The target is a bacteriocin immunity protein from Companilactobacillus.

Target sequence: MKYNKETADKILKLTNECLDDPEISSDEKLNSLLGELNQKVKYQKRFKNSTGLRKQVGKYVRKHGFQMPQKLSDLLEALSEANANSGSKRNWLSGFQN

Starting nanobody binder, numbered sequentially along the chain: QVQLVESGGGLVQAGGSLRLSCAASGNTRGIEGAGWYRQTPGSQRELVATIENVFGKKAGNTNYVDSVKGRFTISGDNAKNTVYLQMSSLKPEDTAVYYCNLLSEDGSEYGIKVYWGQGTQVTVSS

Structure prediction before any mutation:
Amino acid sequence: MKYNKETADKILKLTNECLDDPEISSDEKLNSLLGELNQKVKYQKRFKNSTGLRKQVGKYVRKHGFQMPQKLSDLLEALSEANANSGSKRNWLSGFQN
Amino acid sequence: QVQLVESGGGLVQAGGSLRLSCAASGNTRGIEGAGWYRQTPGSQRELVATIENVFGKKAGNTNYVDSVKGRFTISGDNAKNTVYLQMSSLKPEDTAVYYCNLLSEDGSEYGIKVYWGQGTQVTVSS
């Protein structure tokens, strides 16, 4: 269930890009969940509240005219890939050179 | 994957009407909403209308930009997997390329996606 270093670093980078984007971070609940994601991945190398984050992203998208910022989309994809690979330790794509 | 094709654009005189269609194909499970947007050269794409629960038996909330309220209506037809924009009382300033999108939430971990069409031109002559 823990992410390897390369995966964790990718998720942290994308999470911080979202936290630094006023379009995204102005949503208080989403910003709080992104902060939790940052802390969990940074200190525990895992994030278990995928349902909460997914639901809040859905609310964000509806409030913003059904538009998904690319940074947020990239983060969700990275999380999906990381969680799909965590049980098998096959992190070759997410740890691969960007 | 979901693919979207817009149609129904064209040339129309001011005061006229058009109905835009946005046909969805592929795996349309989990579609939770739709929107129409428009863009003129040199500008960013702007919201025109959104509709929640577009393919449900009872469609949800709609929202419109102020400049089209009372003139445009967004709707869906779940039997045809198609979203419509009924435009009436058209004005030259409505001239743009119109795009549709769909919000998909399939319930999987991080399964939220937005799909876009390629657009259809609407030209309103004075």

All structures and effects on binding here are computed predictions, not measurements.

## Trial 1

Problem: The binder's G33 grazes target F66, and its E105 forms a salt bridge with target R62. What do G33->Y and E105->D do to predicted affinity?

Solution: They lower it sharply, and no reliable pose emerges. Tyrosine may crowd the space glycine leaves, or the shorter aspartate may fall short of R62. The starting design remains the incumbent, the best so far.

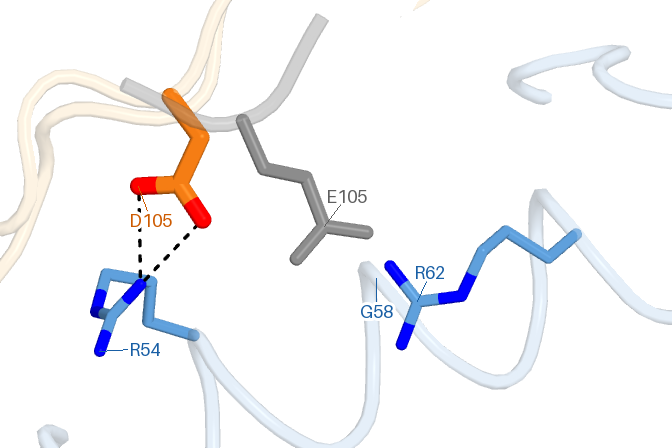
E105->D near target R54, G58 and R62, with the old side chain gray, the new one orange and target residues blue. In every panel, a dashed line is a polar contact in that particular model; some don't hold up in repeat predictions, and the text doesn't count them.

## Trial 2

Problem: The binder's E109, in the CDR3 loop, rests against target S50 and N83 and hydrogen-bonds to both. Is E109->P a predicted gain, loss or wash?

Solution: A gain, and it carries forward. Proline only brushes target S50, R54 and N83, and binder L103 loses contact with target F66. The contacts do not explain the improvement, but proline's ring restricts the backbone and may hold the loop in a useful shape.

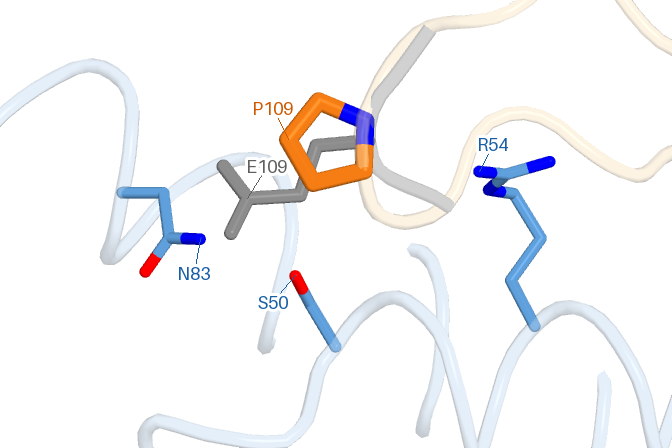
E109->P beside target S50, R54 and N83.

## Trial 3

Problem: The binder's I51 skims target F66, while its I112 nestles against target R54, V57 and M68. How would I51->L with I112->S change modelled engagement?

Solution: They weaken it greatly, leaving no dependable pose. Small, polar serine probably cannot cover the hydrophobic patch that isoleucine does, though I51->L may contribute.

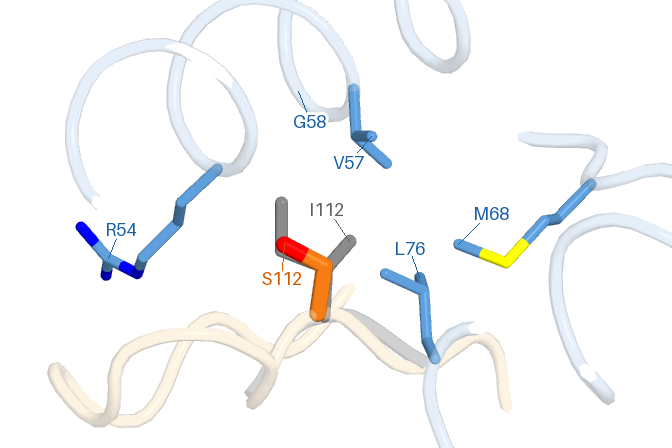
I112->S among target R54, V57, G58, M68 and L76.

## Trial 4

Problem: The binder's R29 has no lasting target contact, and its P109 lightly touches target S50, R54 and N83. Is predicted binding enhanced by R29->D with P109->E?

Solution: No, it is greatly diminished. Glutamate recovers its hydrogen bonds to target S50 and N83, binder L103 meets target F66 again, and D29 makes no stable contact. Losing proline's stiffness may outweigh those gains, although the charge reversal at 29 could also matter.

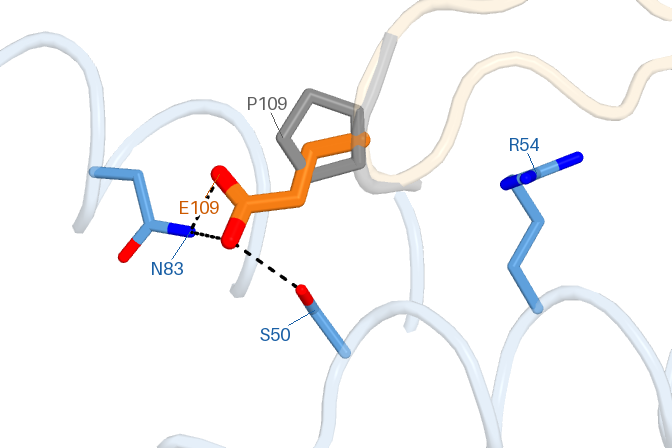
P109->E beside target S50, R54 and N83.

## Trial 5

Problem: The binder's E32 grazes target R62, and its S104 makes no consistent contact. Can I order E32->L with S104->L without expecting to lose binding?

Solution: Yes, binding is predicted to improve, and both join the incumbent. Neither leucine gains a contact. Instead, binder E105 moves its salt bridge from target R62 to R54, binder L103 regains target F66, and binder I112 leaves target M68. The loops may settle differently, but neither substitution can take sole credit.

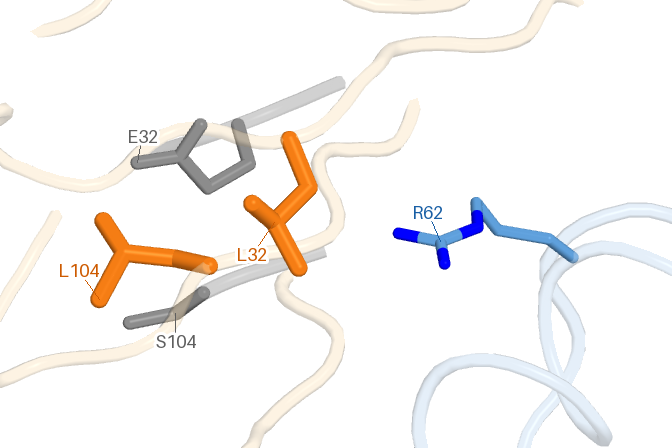
E32->L and S104->L, with target R62.

## Trial 6

Problem: The binder's L32 brushes target R62, and its E52, in CDR2, lies against target F66. Where does the variant with L32->T and E52->V land relative to the incumbent?

Solution: Far below it in the prediction. T32 still brushes R62, but V52 scarcely reaches F66. Binder E105 switches back from target R54 to R62, binder P109 loses a backbone hydrogen bond to R54, and binder I112 regains target M68. Both new side chains branch next to the backbone, which may disturb the loops.

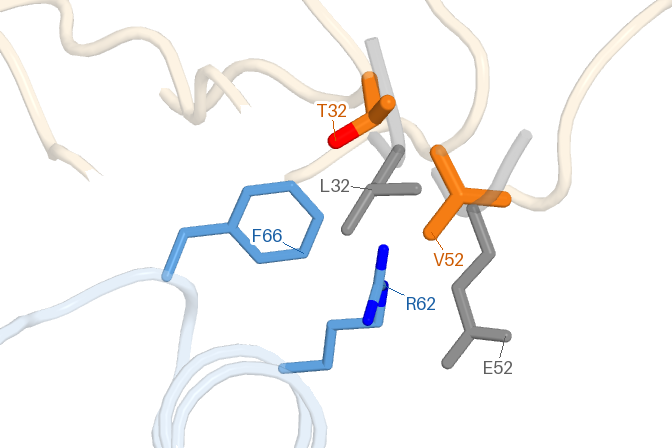
E52->V and L32->T near target R62 and F66.

## Trial 7

Problem: The binder's T50 sits against target F66. What does T50->Y do to computed affinity?

Solution: It lowers it steeply. Tyrosine keeps the contact, and binder Y37 and N101 also close against F66, but binder V114 loses target M68. The large ring plausibly pushes the neighboring surfaces out of register.

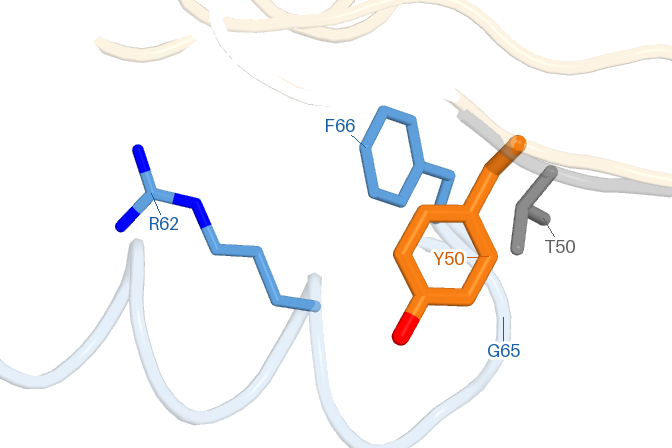
T50->Y near target R62, G65 and F66.

## Trial 8

Problem: The binder's L103, in CDR3, leans on target V61 and F66. Does L103->P come out as a predicted gain, loss or wash?

Solution: A wash, so the incumbent keeps leucine. Proline holds both contacts, while binder T50, I112 and V114 pick up target G65, M68 and Q67, respectively. Leucine's full length seems unnecessary here.

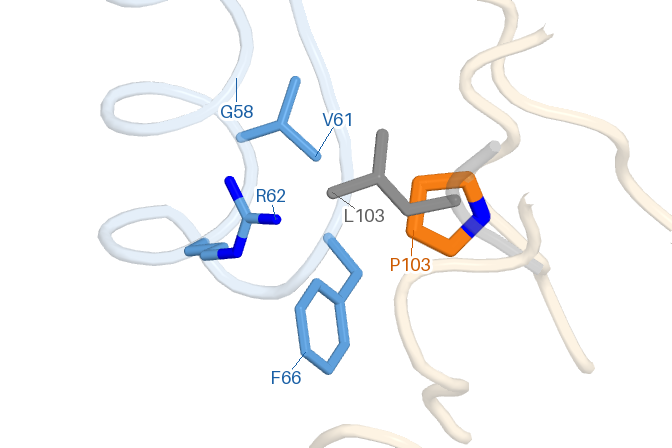
L103->P near target G58, V61, R62 and F66.

## Trial 9

Problem: The binder's A34 just reaches target F66, and its S108 just reaches target R54. How would A34->S with S108->Y change predicted engagement?

Solution: They weaken it severely, and the complex has no trustworthy pose. A bulky ring at 108 or added polarity at 34 could be responsible, and this trial cannot separate them.

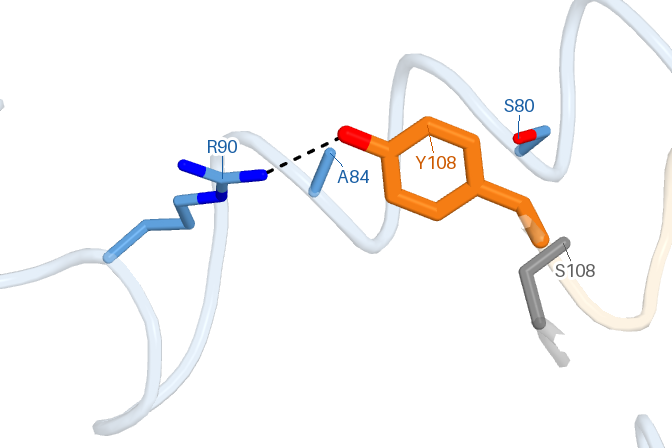
S108->Y with target S80, A84 and R90.

## Trial 10

Problem: The binder's Y110 lies among the target's helical residues S50, L53, L76, L79 and S80. Is modelled binding enhanced by Y110->R?

Solution: No, it is heavily diminished. The pose shifts and arginine ends up against target K59. Binder Y37 and N101 lose their hydrogen bonds to the backbone of target G65 and F66, and binder E105 no longer rests against target R54. A charged side chain probably suits the leucine-lined pocket poorly, removing an anchor.

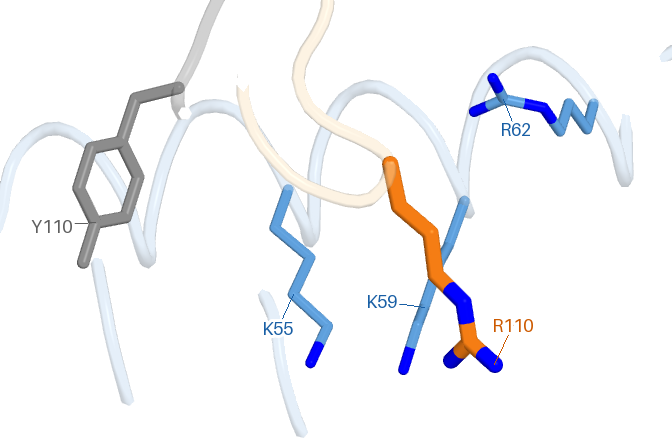
Y110->R with target K55, K59 and R62, the earlier binder overlaid on the variant's pose.

## Trial 11

Problem: The binder's I51 skims target F66, and its E52 presses against it. Can I order I51->Y with E52->Q and expect binding to hold?

Solution: No, binding is predicted to drop. Y51 still only skims F66, while Q52 keeps that contact and adds a hydrogen bond to target R62. Binder Y37 also gains one to target Q67. These contacts do not account for the decline, though tyrosine's bulk may strain CDR2.

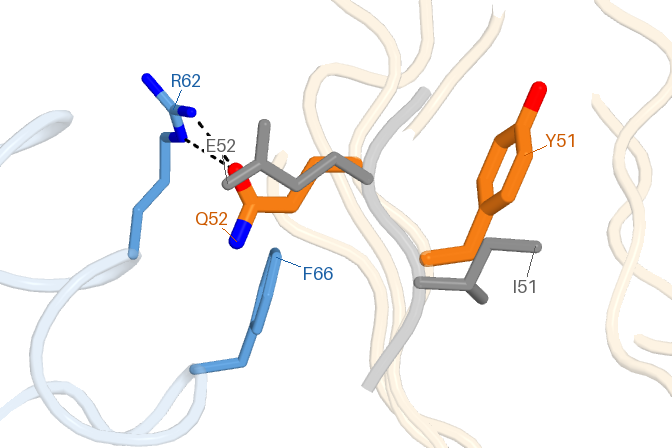
E52->Q and I51->Y near target R62 and F66.

## Trial 12

Problem: In the incumbent, the backbone of binder P109 hydrogen-bonds to target R54. Where does the P109->V variant land by comparison?

Solution: Far lower in the prediction, with no credible pose. Valine is nonpolar and similar in size, which suggests that proline's value lies in constraining the backbone.

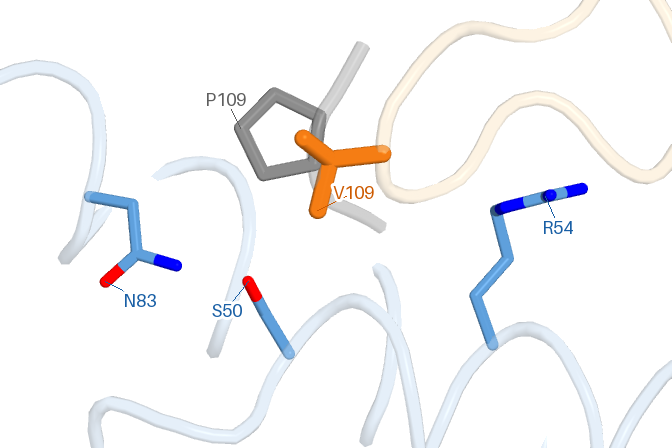
P109->V beside target S50, R54 and N83.

## Trial 13

Problem: In the binder's CDR1, L32 grazes target R62 and G33 grazes target F66. What do L32->E and G33->M do to predicted affinity?

Solution: They lower it substantially. Methionine makes fuller contact with F66, glutamate still only grazes R62, and binder E105 stops resting against target R54. Both variants that enlarge G33 fare badly, so this spot may need glycine, but each carries a second substitution.

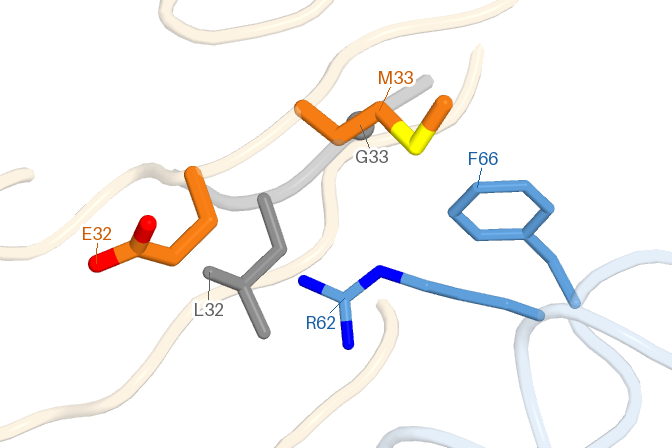
G33->M and L32->E near target R62 and F66.

## Trial 14

Problem: The binder's P109 meets target R54 through a backbone hydrogen bond. Is P109->E, on its own, a computed gain, loss or wash?

Solution: A large loss. Glutamate keeps that bond and adds hydrogen bonds to target S50 and N83, while binder E105 loses its close fit against R54. With no second substitution involved, this supports the inference that loop shape matters more here than polar contacts.

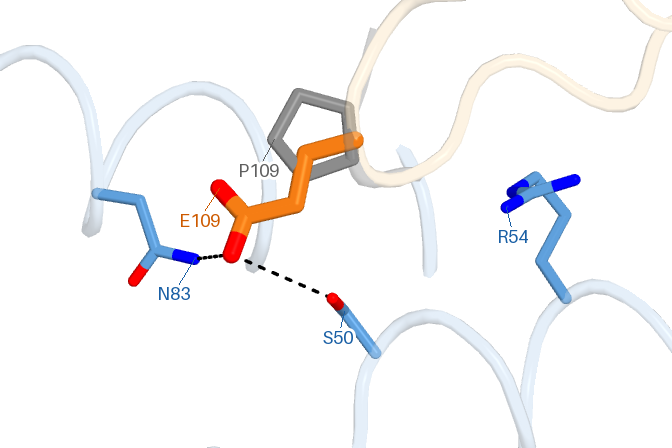
P109->E with target S50, R54 and N83.

## Trial 15

Problem: The binder's E52 touches target F66, and its L103 touches both V61 and F66. How would E52->A with L103->A change modelled engagement?

Solution: They strengthen it, and both carry forward. Both alanines contact F66, although A103 gives up V61 and binder E105 eases away from target R54. Binder L32, T50 and V114 gain contacts with target F66, G65 and Q67, respectively. Smaller side chains may let this target loop settle closer, though neither substitution is tested alone.

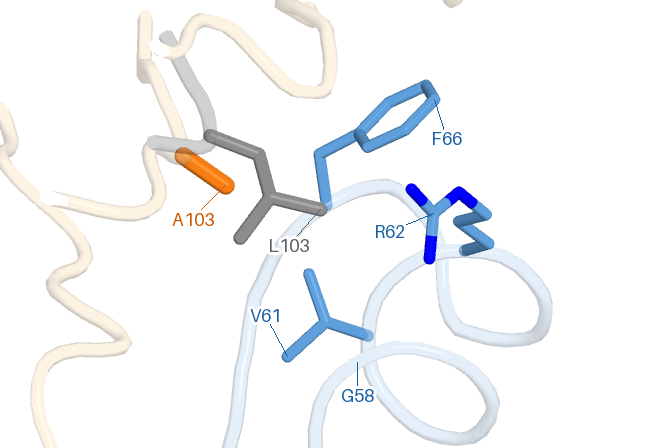
L103->A near target G58, V61, R62 and F66.

## Trial 16

Problem: The binder's Y110 now contacts target F47, S50, L53, L76, L79 and S80, and its V114 contacts target Q67 and M68. Is predicted binding enhanced by Y110->W with V114->L?

Solution: No, it is diminished. Tryptophan adds target N49 and N83 but loses L76, leucine keeps valine's partners, and binder A52 parts from target F66. The larger ring may sit less deeply in the pocket, though V114->L could share the blame.

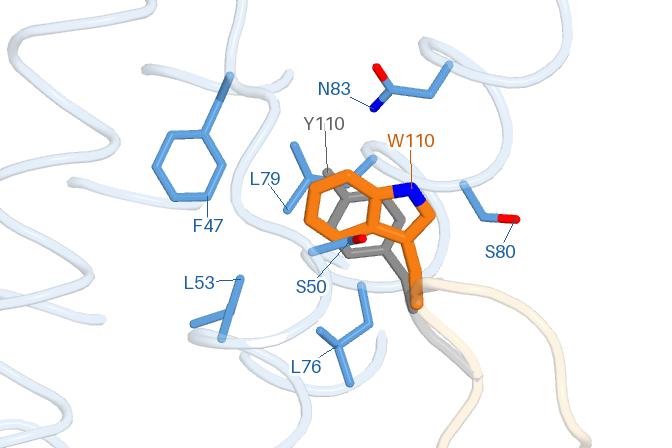
Y110->W among target F47, S50, L53, L76, L79, S80 and N83.

## Trial 17

Problem: The binder's L102 brushes target F66, and its Y110 fills the pocket lined by target F47, L53, L76 and L79. Can I order L102->E with Y110->D without expecting weaker binding?

Solution: No, binding is predicted to fall sharply, and no convincing pose remains. Aspartate probably leaves the pocket unfilled and puts charge against nonpolar walls. The charge at 102 may add to the damage.

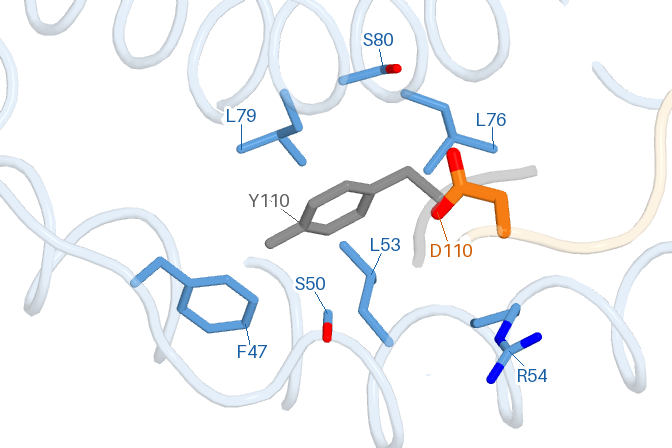
Y110->D overlaid on the earlier design's pose, with target F47, S50, L53, R54, L76, L79 and S80.

## What the target favors

The best design comes from trial 15 and carries E32->L, E52->A, L103->A, S104->L and E109->P. It is predicted to bind far better than the start, with a confidently modelled interface.

Final sequence: QVQLVESGGGLVQAGGSLRLSCAASGNTRGILGAGWYRQTPGSQRELVATIANVFGKKAGNTNYVDSVKGRFTISGDNAKNTVYLQMSSLKPEDTAVYYCNLALEDGSPYGIKVYWGQGTQVTVSS

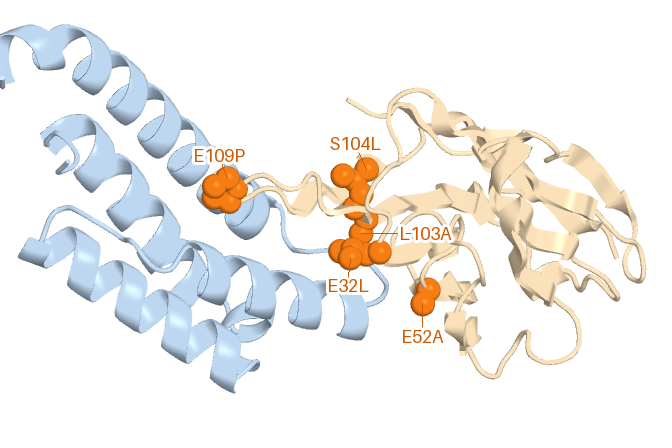
The final complex, with the target pale blue, the binder pale orange and the substituted side chains as orange spheres.

On the target's helices, the predictions favor tyrosine at binder position 110, filling the pocket around target F47, L53, L76 and L79. Beside it, they favor proline at binder 109, apparently for loop shape, and hydrophobic isoleucine at 112, against target R54, V57 and M68.

Around target F66, they favor a compact binder surface of T50, A52 and A103, flanked by L32, which arrives together with the noncontacting L104. Binder Y37 and N101 hydrogen-bond to the backbone of target G65 and F66, while binder V114 and W116 cover target Q67, with V114 also reaching M68.

The predictions disfavor arginine at binder 110, tyrosine at 50, and glutamate or valine at 109. Paired substitutions also suggest avoiding aspartate or tryptophan at 110, serine at 112 and bulk at 33. Overall, a close fit appears to serve this target better than extra hydrogen bonds.